A nanobody against an HPt domain-containing protein

The starting design is a nanobody (VHH) that sits on a mostly helical surface of its target, an HPt domain-containing protein from Bacteroidota. Every structure and every effect on binding here is a computational judgment, not a measurement.

Target: MNSGANHNHFAFSHPFNDQYINELYDNDPILIDETFGDVIREYSPMLQDVFVCYRAGDIRALRSAIHRIKPLLGYVGLTSIQSECQQFESNCERDVFPSLHDDFATLSANLTSAKALIEGEKARLEAFLNSR

Starting nanobody: QVQLQESGGGLVQAGGSLRLSCAVSGITVSDYFMYWYRQAPGKQRELVAIIFDEGNTDYADSAKGRFTISRDNTKNTVYLQMDNLKPEDTAVYYCNALNENSKYWGQGTQVTVSS

This is the structural model for those sequences.
Amino acid sequence: MNSGANHNHFAFSHPFNDQYINELYDNDPILIDETFGDVIREYSPMLQDVFVCYRAGDIRALRSAIHRIKPLLGYVGLTSIQSECQQFESNCERDVFPSLHDDFATLSANLTSAKALIEGEKARLEAFLNSR
Amino acid sequence: QVQLQESGGGLVQAGGSLRLSCAVSGITVSDYFMYWYRQAPGKQRELVAIIFDEGNTDYADSAKGRFTISRDNTKNTVYLQMDNLKPEDTAVYYCNALNENSKYWGQGTQVTVSS
């Protein structure tokens, strides 16, 4: 695998915030890889819970589910999606359905896409670490 | 191959009615949250209606009382019945399918309401 194959440096690809990740983990790619693994294991059940809460129409539970998944996005440097989670939580404090449906559809599409992005980026990082 | 195909749009006078259809293949509509969105020229796309995978519905304020979303699982088709149409309902209407694993968009159908 040649993506991120510079043996002295691994660069996280868009939409991951490379500078944020490296600052957060003090440029420790082994710790970052372990953290990505932890996030992957927790992500799917938390995303499922988000959709369960949305289906129920329970704004309080939905806000709480978004609050719980939000830090996972930060741990892996998906900082734009993390900010969208924060904005949605704020919207839940002021608004009710039906006005929240469009905001949720936008956020949930990004949350759904993030699952594959995190898995793909971890695979890139693993290939880099194994080639060292 | 997943396909969402909208139909039933057209030109209608204010106060009239139209029924939009979203014929779906490649997925089962009852496994998804099914949405109708619309986008008028120069405006952002906006939600119109939702039917949840379990059958519950909700509507944007602009549609409430005039529009009805429904689903026929045997035809794998979602509908939007639009009554008492107004010129501000003029837009391209889009069908959208979403669940935790995937999302799909239709190509849209034009609705034009003349005064």

Numbering runs sequentially along each chain, without an antibody scheme. The binder's Phe33 and Tyr35 (CDR1) and Ile50, Phe52, Asp53 and Glu54 (CDR2) gather around target Phe51, Tyr54 and Arg55. Binder Leu47, Ile50 and Asp58 meet target His101. In CDR3, Leu98, Glu100 and Lys103 rest on target Ala105, Phe51 and Ala109, respectively. All mutations are in the binder, and each mutant is built from and compared with the template, the best design so far.

Q: What do F52L in CDR2 and E100Q in CDR3 do?

A: Predicted affinity is about the same, so the template stays. Leu52 keeps the contact with target Arg55 but gives up Tyr54, while Gln100 lies against target Phe51 as glutamate does. Neither the ring at 52 nor the charge at 100 seems essential, though their effects could cancel.

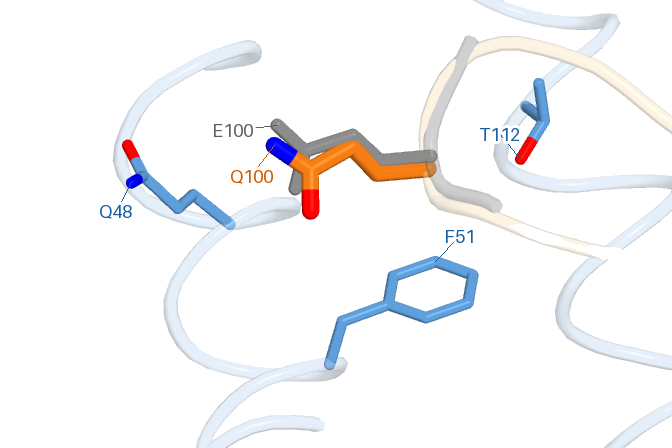
E100Q is shown with the old side chain gray, the new one orange, and target Gln48, Phe51 and Thr112 blue. In every panel, a dashed line is a polar contact in that particular model; the discussion ignores those that don't recur across predictions.

Q: How does the CDR2 pair I50T and D58H fare?

A: Computed binding drops sharply. In the template, Ile50 touches target Tyr54 and His101, and Asp58 hydrogen-bonds to that histidine. The mutant cannot be placed reliably, perhaps because it alters a nonpolar and a polar partner of His101 at once.

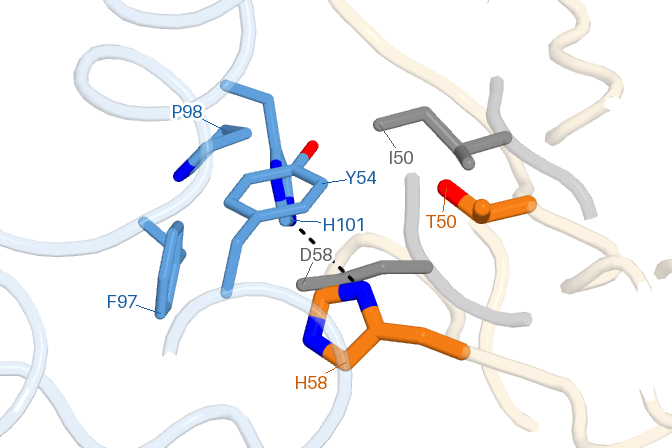
D58H and I50T appear with target Tyr54, Phe97, Pro98 and His101.

Q: What follows from F33P and Y35K in CDR1, together with I50F?

A: Predicted affinity decreases greatly, and no dependable pose emerges. Proline removes the ring that spans target Phe51, Tyr54 and Arg55, lysine replaces a hydrogen-bond partner of Tyr54, and phenylalanine adds bulk near target His101. Any of these could contribute.

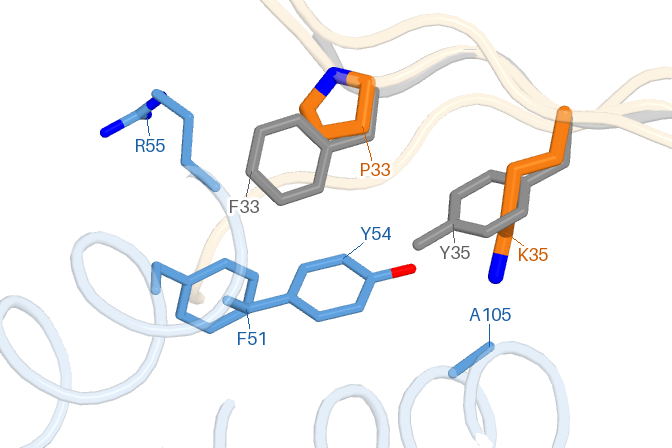
F33P and Y35K are laid onto the template's pose beside target Phe51, Tyr54, Arg55 and Ala105.

Q: What about F33E with D58Y?

A: Computed binding goes far down, leaving the binder's placement uncertain. Glutamate is probably a poor substitute for Phe33 against two target aromatic rings, and tyrosine may be too large to reproduce the hydrogen bond from Asp58 to target His101.

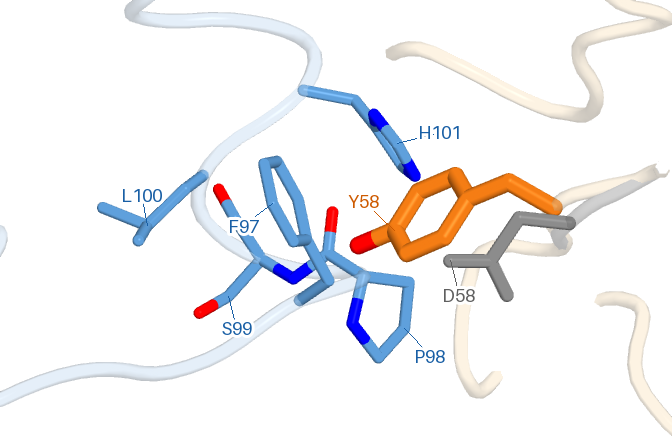
D58Y is overlaid on the template's pose near target Phe97, Pro98 and His101.

Q: How does D58L combine with L98I in CDR3?

A: Predicted affinity decreases. Leucine's side chain cannot hydrogen-bond to target His101 as Asp58 does, and isoleucine moves the branch point of a side chain resting on target Ala105. The modelled pose is too uncertain to reveal the new contacts.

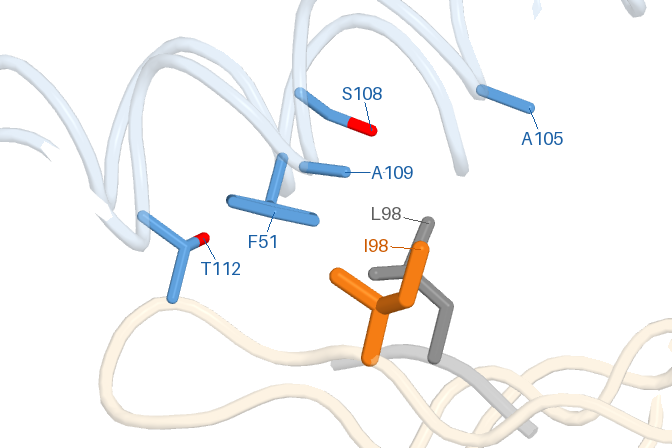
L98I is shown among target Phe51, Ala105, Ser108, Ala109 and Thr112.

Q: What happens when CDR3 takes E100L, S102G and K103R?

A: Computed binding goes up substantially, and this mutant becomes the template. Where Glu100 meets only target Phe51, Leu100 also reaches target Leu47 and Gln48, and its backbone hydrogen-bonds to Thr112. Arg103 covers target Ala105 as well as Ala109, while Gly102, like serine, only grazes Thr112. Leucine plausibly suits its largely nonpolar patch better than a charged group, but the gain belongs to the three mutations together.

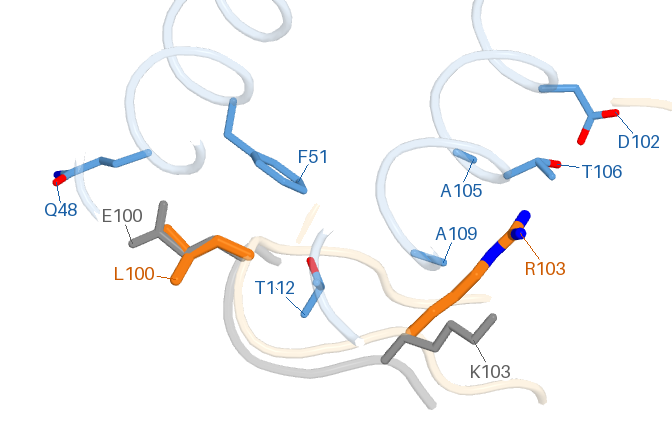
E100L and K103R appear with target Gln48, Phe51, Asp102, Ala105, Ala109 and Thr112.

Q: What is the effect of Y59F in CDR2 with G102Y in CDR3?

A: Predicted affinity falls steeply. Before and after, position 59 only brushes target Pro98 and position 102 target Thr112, so their own contacts explain little. Elsewhere, binder Tyr37 loses its hydrogen bond to target Asp102, while Arg103 gains one to the backbone of target Ala105, suggesting an indirect effect.

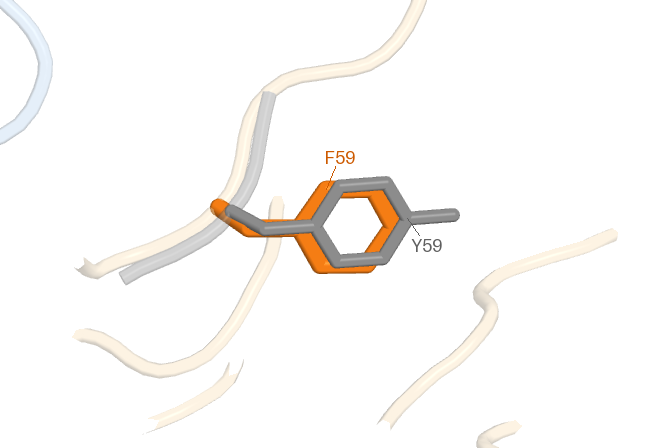
Y59F is shown with no target residue near enough to draw.

Q: What does Y35F do alone in CDR1?

A: Predicted affinity increases, and the mutation joins the template. Phe35 keeps the contact with target Ala105 but loses the hydrogen bond to target Tyr54. Since only a hydroxyl is removed, that bond may not repay the cost of taking a polar group out of water.

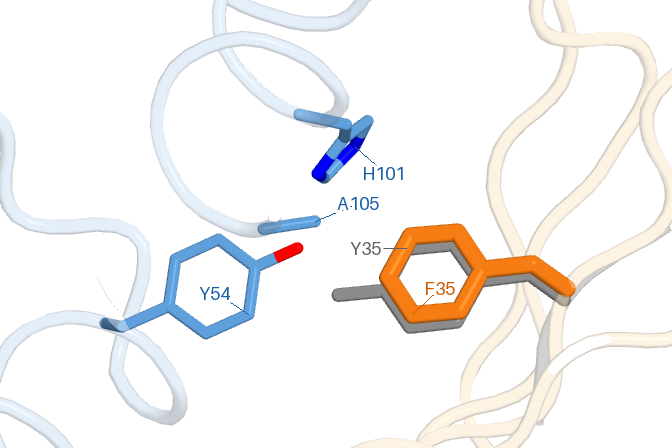
Y35F is shown beside target Tyr54, His101 and Ala105.

Q: How do L98A and N101R in CDR3 perform?

A: Computed binding goes down heavily, with no trustworthy pose. Alanine removes most of the side chain that covers target Ala105 and Ala109, and arginine adds bulk and charge where Asn101 skims target Thr112. Lost packing is a plausible cause, but it is not isolated.

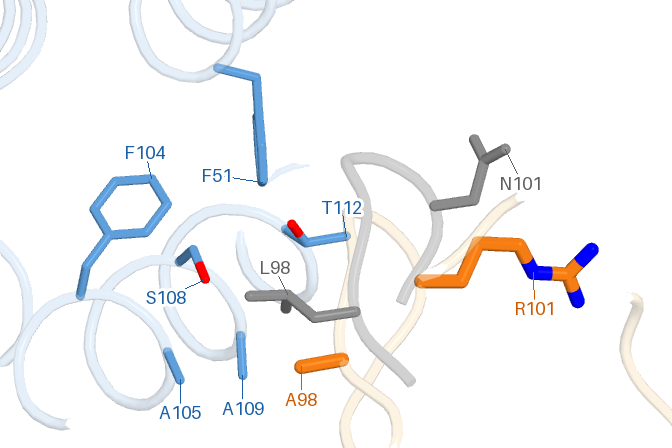
L98A and N101R appear with target Phe51, Phe104, Ala105, Ala109 and Thr112.

Q: What does D58L do by itself?

A: Predicted affinity decreases. Leu58 still touches target His101 but loses the hydrogen bond to it and the contact with target Pro98. Binder Phe52 also leaves His101 and Leu100 loses its backbone bond to target Thr112, although Leu98 gains target Phe51. Nonpolar contact alone apparently cannot replace the aspartate.

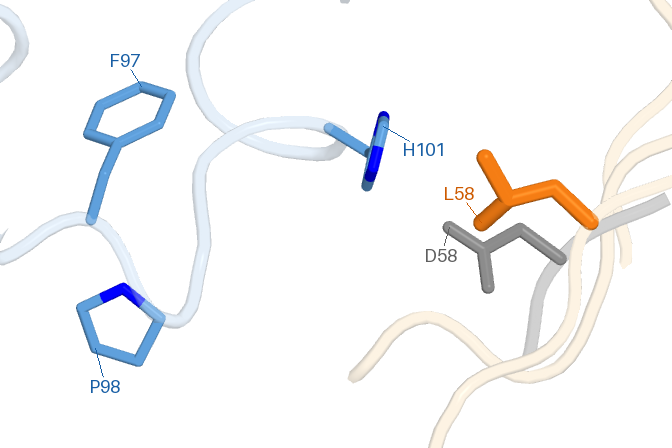
D58L is shown next to target Phe97, Pro98 and His101.

Q: What comes of N99D, L100A and R103N in CDR3?

A: There is a large decrease in predicted affinity, and the binder shifts. Ala100 touches target Ser113 in place of Phe51 and Thr112, Asn103 holds no steady contact where arginine covers two alanines, and position 99 remains marginal. Binder Tyr37 and Asp58 also lose target Asp102 and Pro98, respectively. Shortening two contact side chains may loosen the loop's hold.

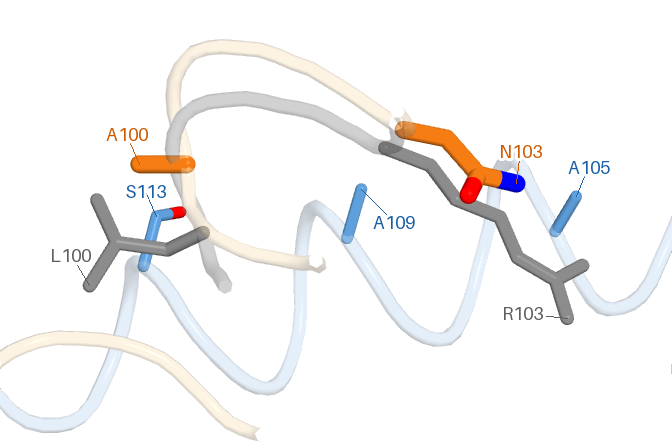
L100A and R103N appear with target Ala105, Ala109 and Ser113, with the old binder laid onto the new pose.

Q: What if CDR3 receives two histidines, N99H and L100H?

A: Computed binding goes down sharply, which the contacts do not readily explain. His99 stays peripheral, and His100 keeps target Phe51 and the backbone bond to Thr112 while also touching target Leu47 and Gln48. Elsewhere, binder Ile50 and Leu98 gain contacts as Phe35 and Asp58 lose some. A polar ring at 100 may suit the patch less well than leucine.

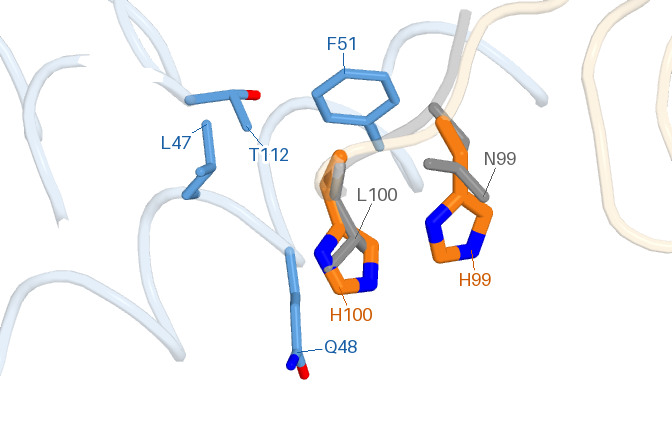
L100H and N99H are shown with target Leu47, Gln48, Phe51 and Thr112.

Q: How does the same loop respond to N101P and G102P?

A: Predicted affinity decreases greatly, and the pose becomes unreliable. Both original residues hardly touch target Thr112, so the likelier cause is backbone shape: consecutive prolines could distort the turn between Leu100 and Arg103.

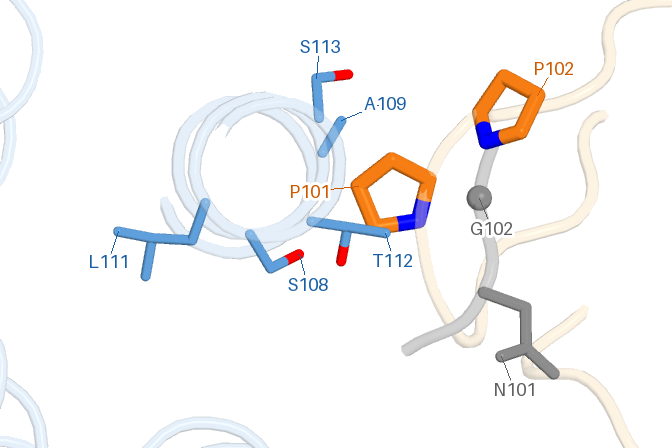
N101P and G102P are laid onto the template's pose near target Ser108, Ala109, Thr112 and Ser113.

Q: What results from I50V in CDR2 with L100I in CDR3?

A: Computed binding goes up, making this the new template. Val50 retains target His101. Ile100 keeps target Phe51 and the backbone bond to Thr112, and reaches target Leu47 and Gln48, which leucine does not in the preceding template. Binder Leu98 gains target Phe104, and Arg103 forms a salt bridge with target Asp102. These small changes in shape may let the surfaces settle together, though neither is tested alone.

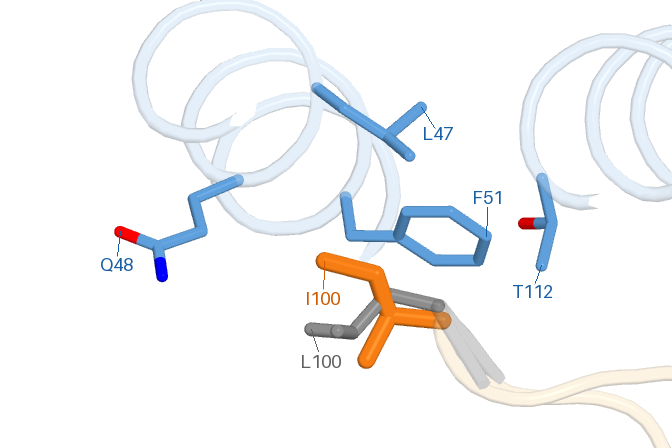
L100I is shown against target Leu47, Gln48, Phe51 and Thr112.

Q: What does the charge reversal R103D do in CDR3?

A: Predicted affinity drops far below the template's, with no reliable placement. Arg103 pairs with target Asp102 and lies across Ala105 and Ala109. Aspartate probably lacks that reach and may be repelled by the target's acid.

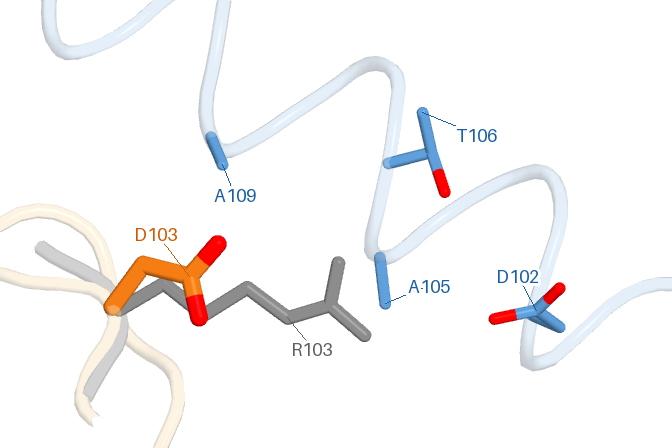
R103D is overlaid on the template's pose with target Asp102, Ala105, Thr106 and Ala109.

Q: How do F33S, D58E and R103P, one in each CDR, fare together?

A: Computed binding goes down steeply, and the new contacts are uncertain. Serine removes the ring facing target Phe51, Tyr54 and Arg55, glutamate lengthens the partner of target His101, and proline cannot form the salt bridge to target Asp102. Their separate effects are unknown.

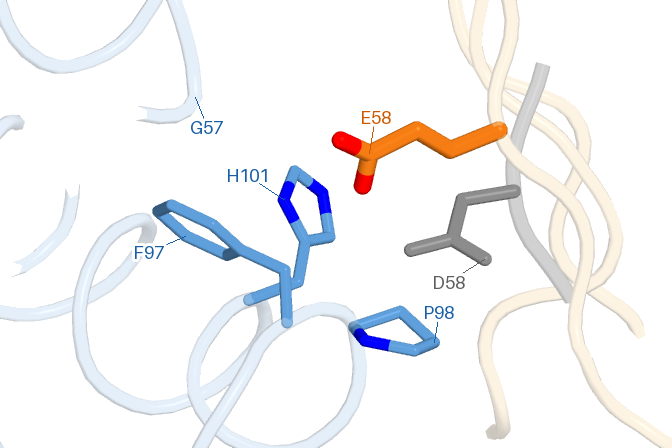
D58E appears with target Gly57, Phe97, Pro98 and His101.

The best design overall carries Y35F, I50V, E100I, S102G and K103R. Its predicted affinity is far above that of the start, and its interface is modelled with confidence.

Final nanobody: QVQLQESGGGLVQAGGSLRLSCAVSGITVSDYFMFWYRQAPGKQRELVAVIFDEGNTDYADSAKGRFTISRDNTKNTVYLQMDNLKPEDTAVYYCNALNINGRYWGQGTQVTVSS

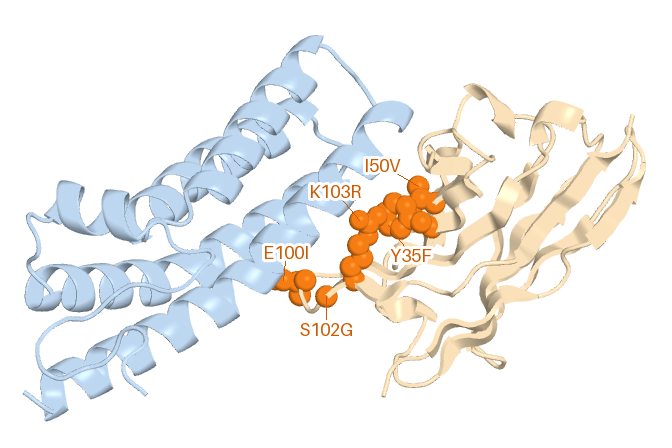
The final complex shows the target in pale blue and the binder in pale orange, with side chains that differ from the start as orange spheres.

For this target, the predictions favor a binder with a branched nonpolar residue at 100 against target Leu47, Gln48 and Phe51, and leucine at 98 over target Phe104 and Ala105. They favor keeping aromatic Phe33 against target Phe51, Tyr54 and Arg55, with Phe52 alongside and the acids Asp53 and Glu54 paired with that arginine. Target His101 is best served by the binder's nonpolar Leu47 and Val50 and hydrogen-bonding Asp58, and target Asp102 by the long, positive Arg103, supported by framework Tyr37 and Arg45.

Single mutations support phenylalanine over tyrosine at binder position 35, and argue against leucine at 58 and aspartate at 103. Combined mutants suggest, less directly, avoiding loss of the ring at 33, alanine at 98 or 100, polar replacements for the nonpolar residues at 50 and 100, and prolines or bulky side chains at 101 and 102.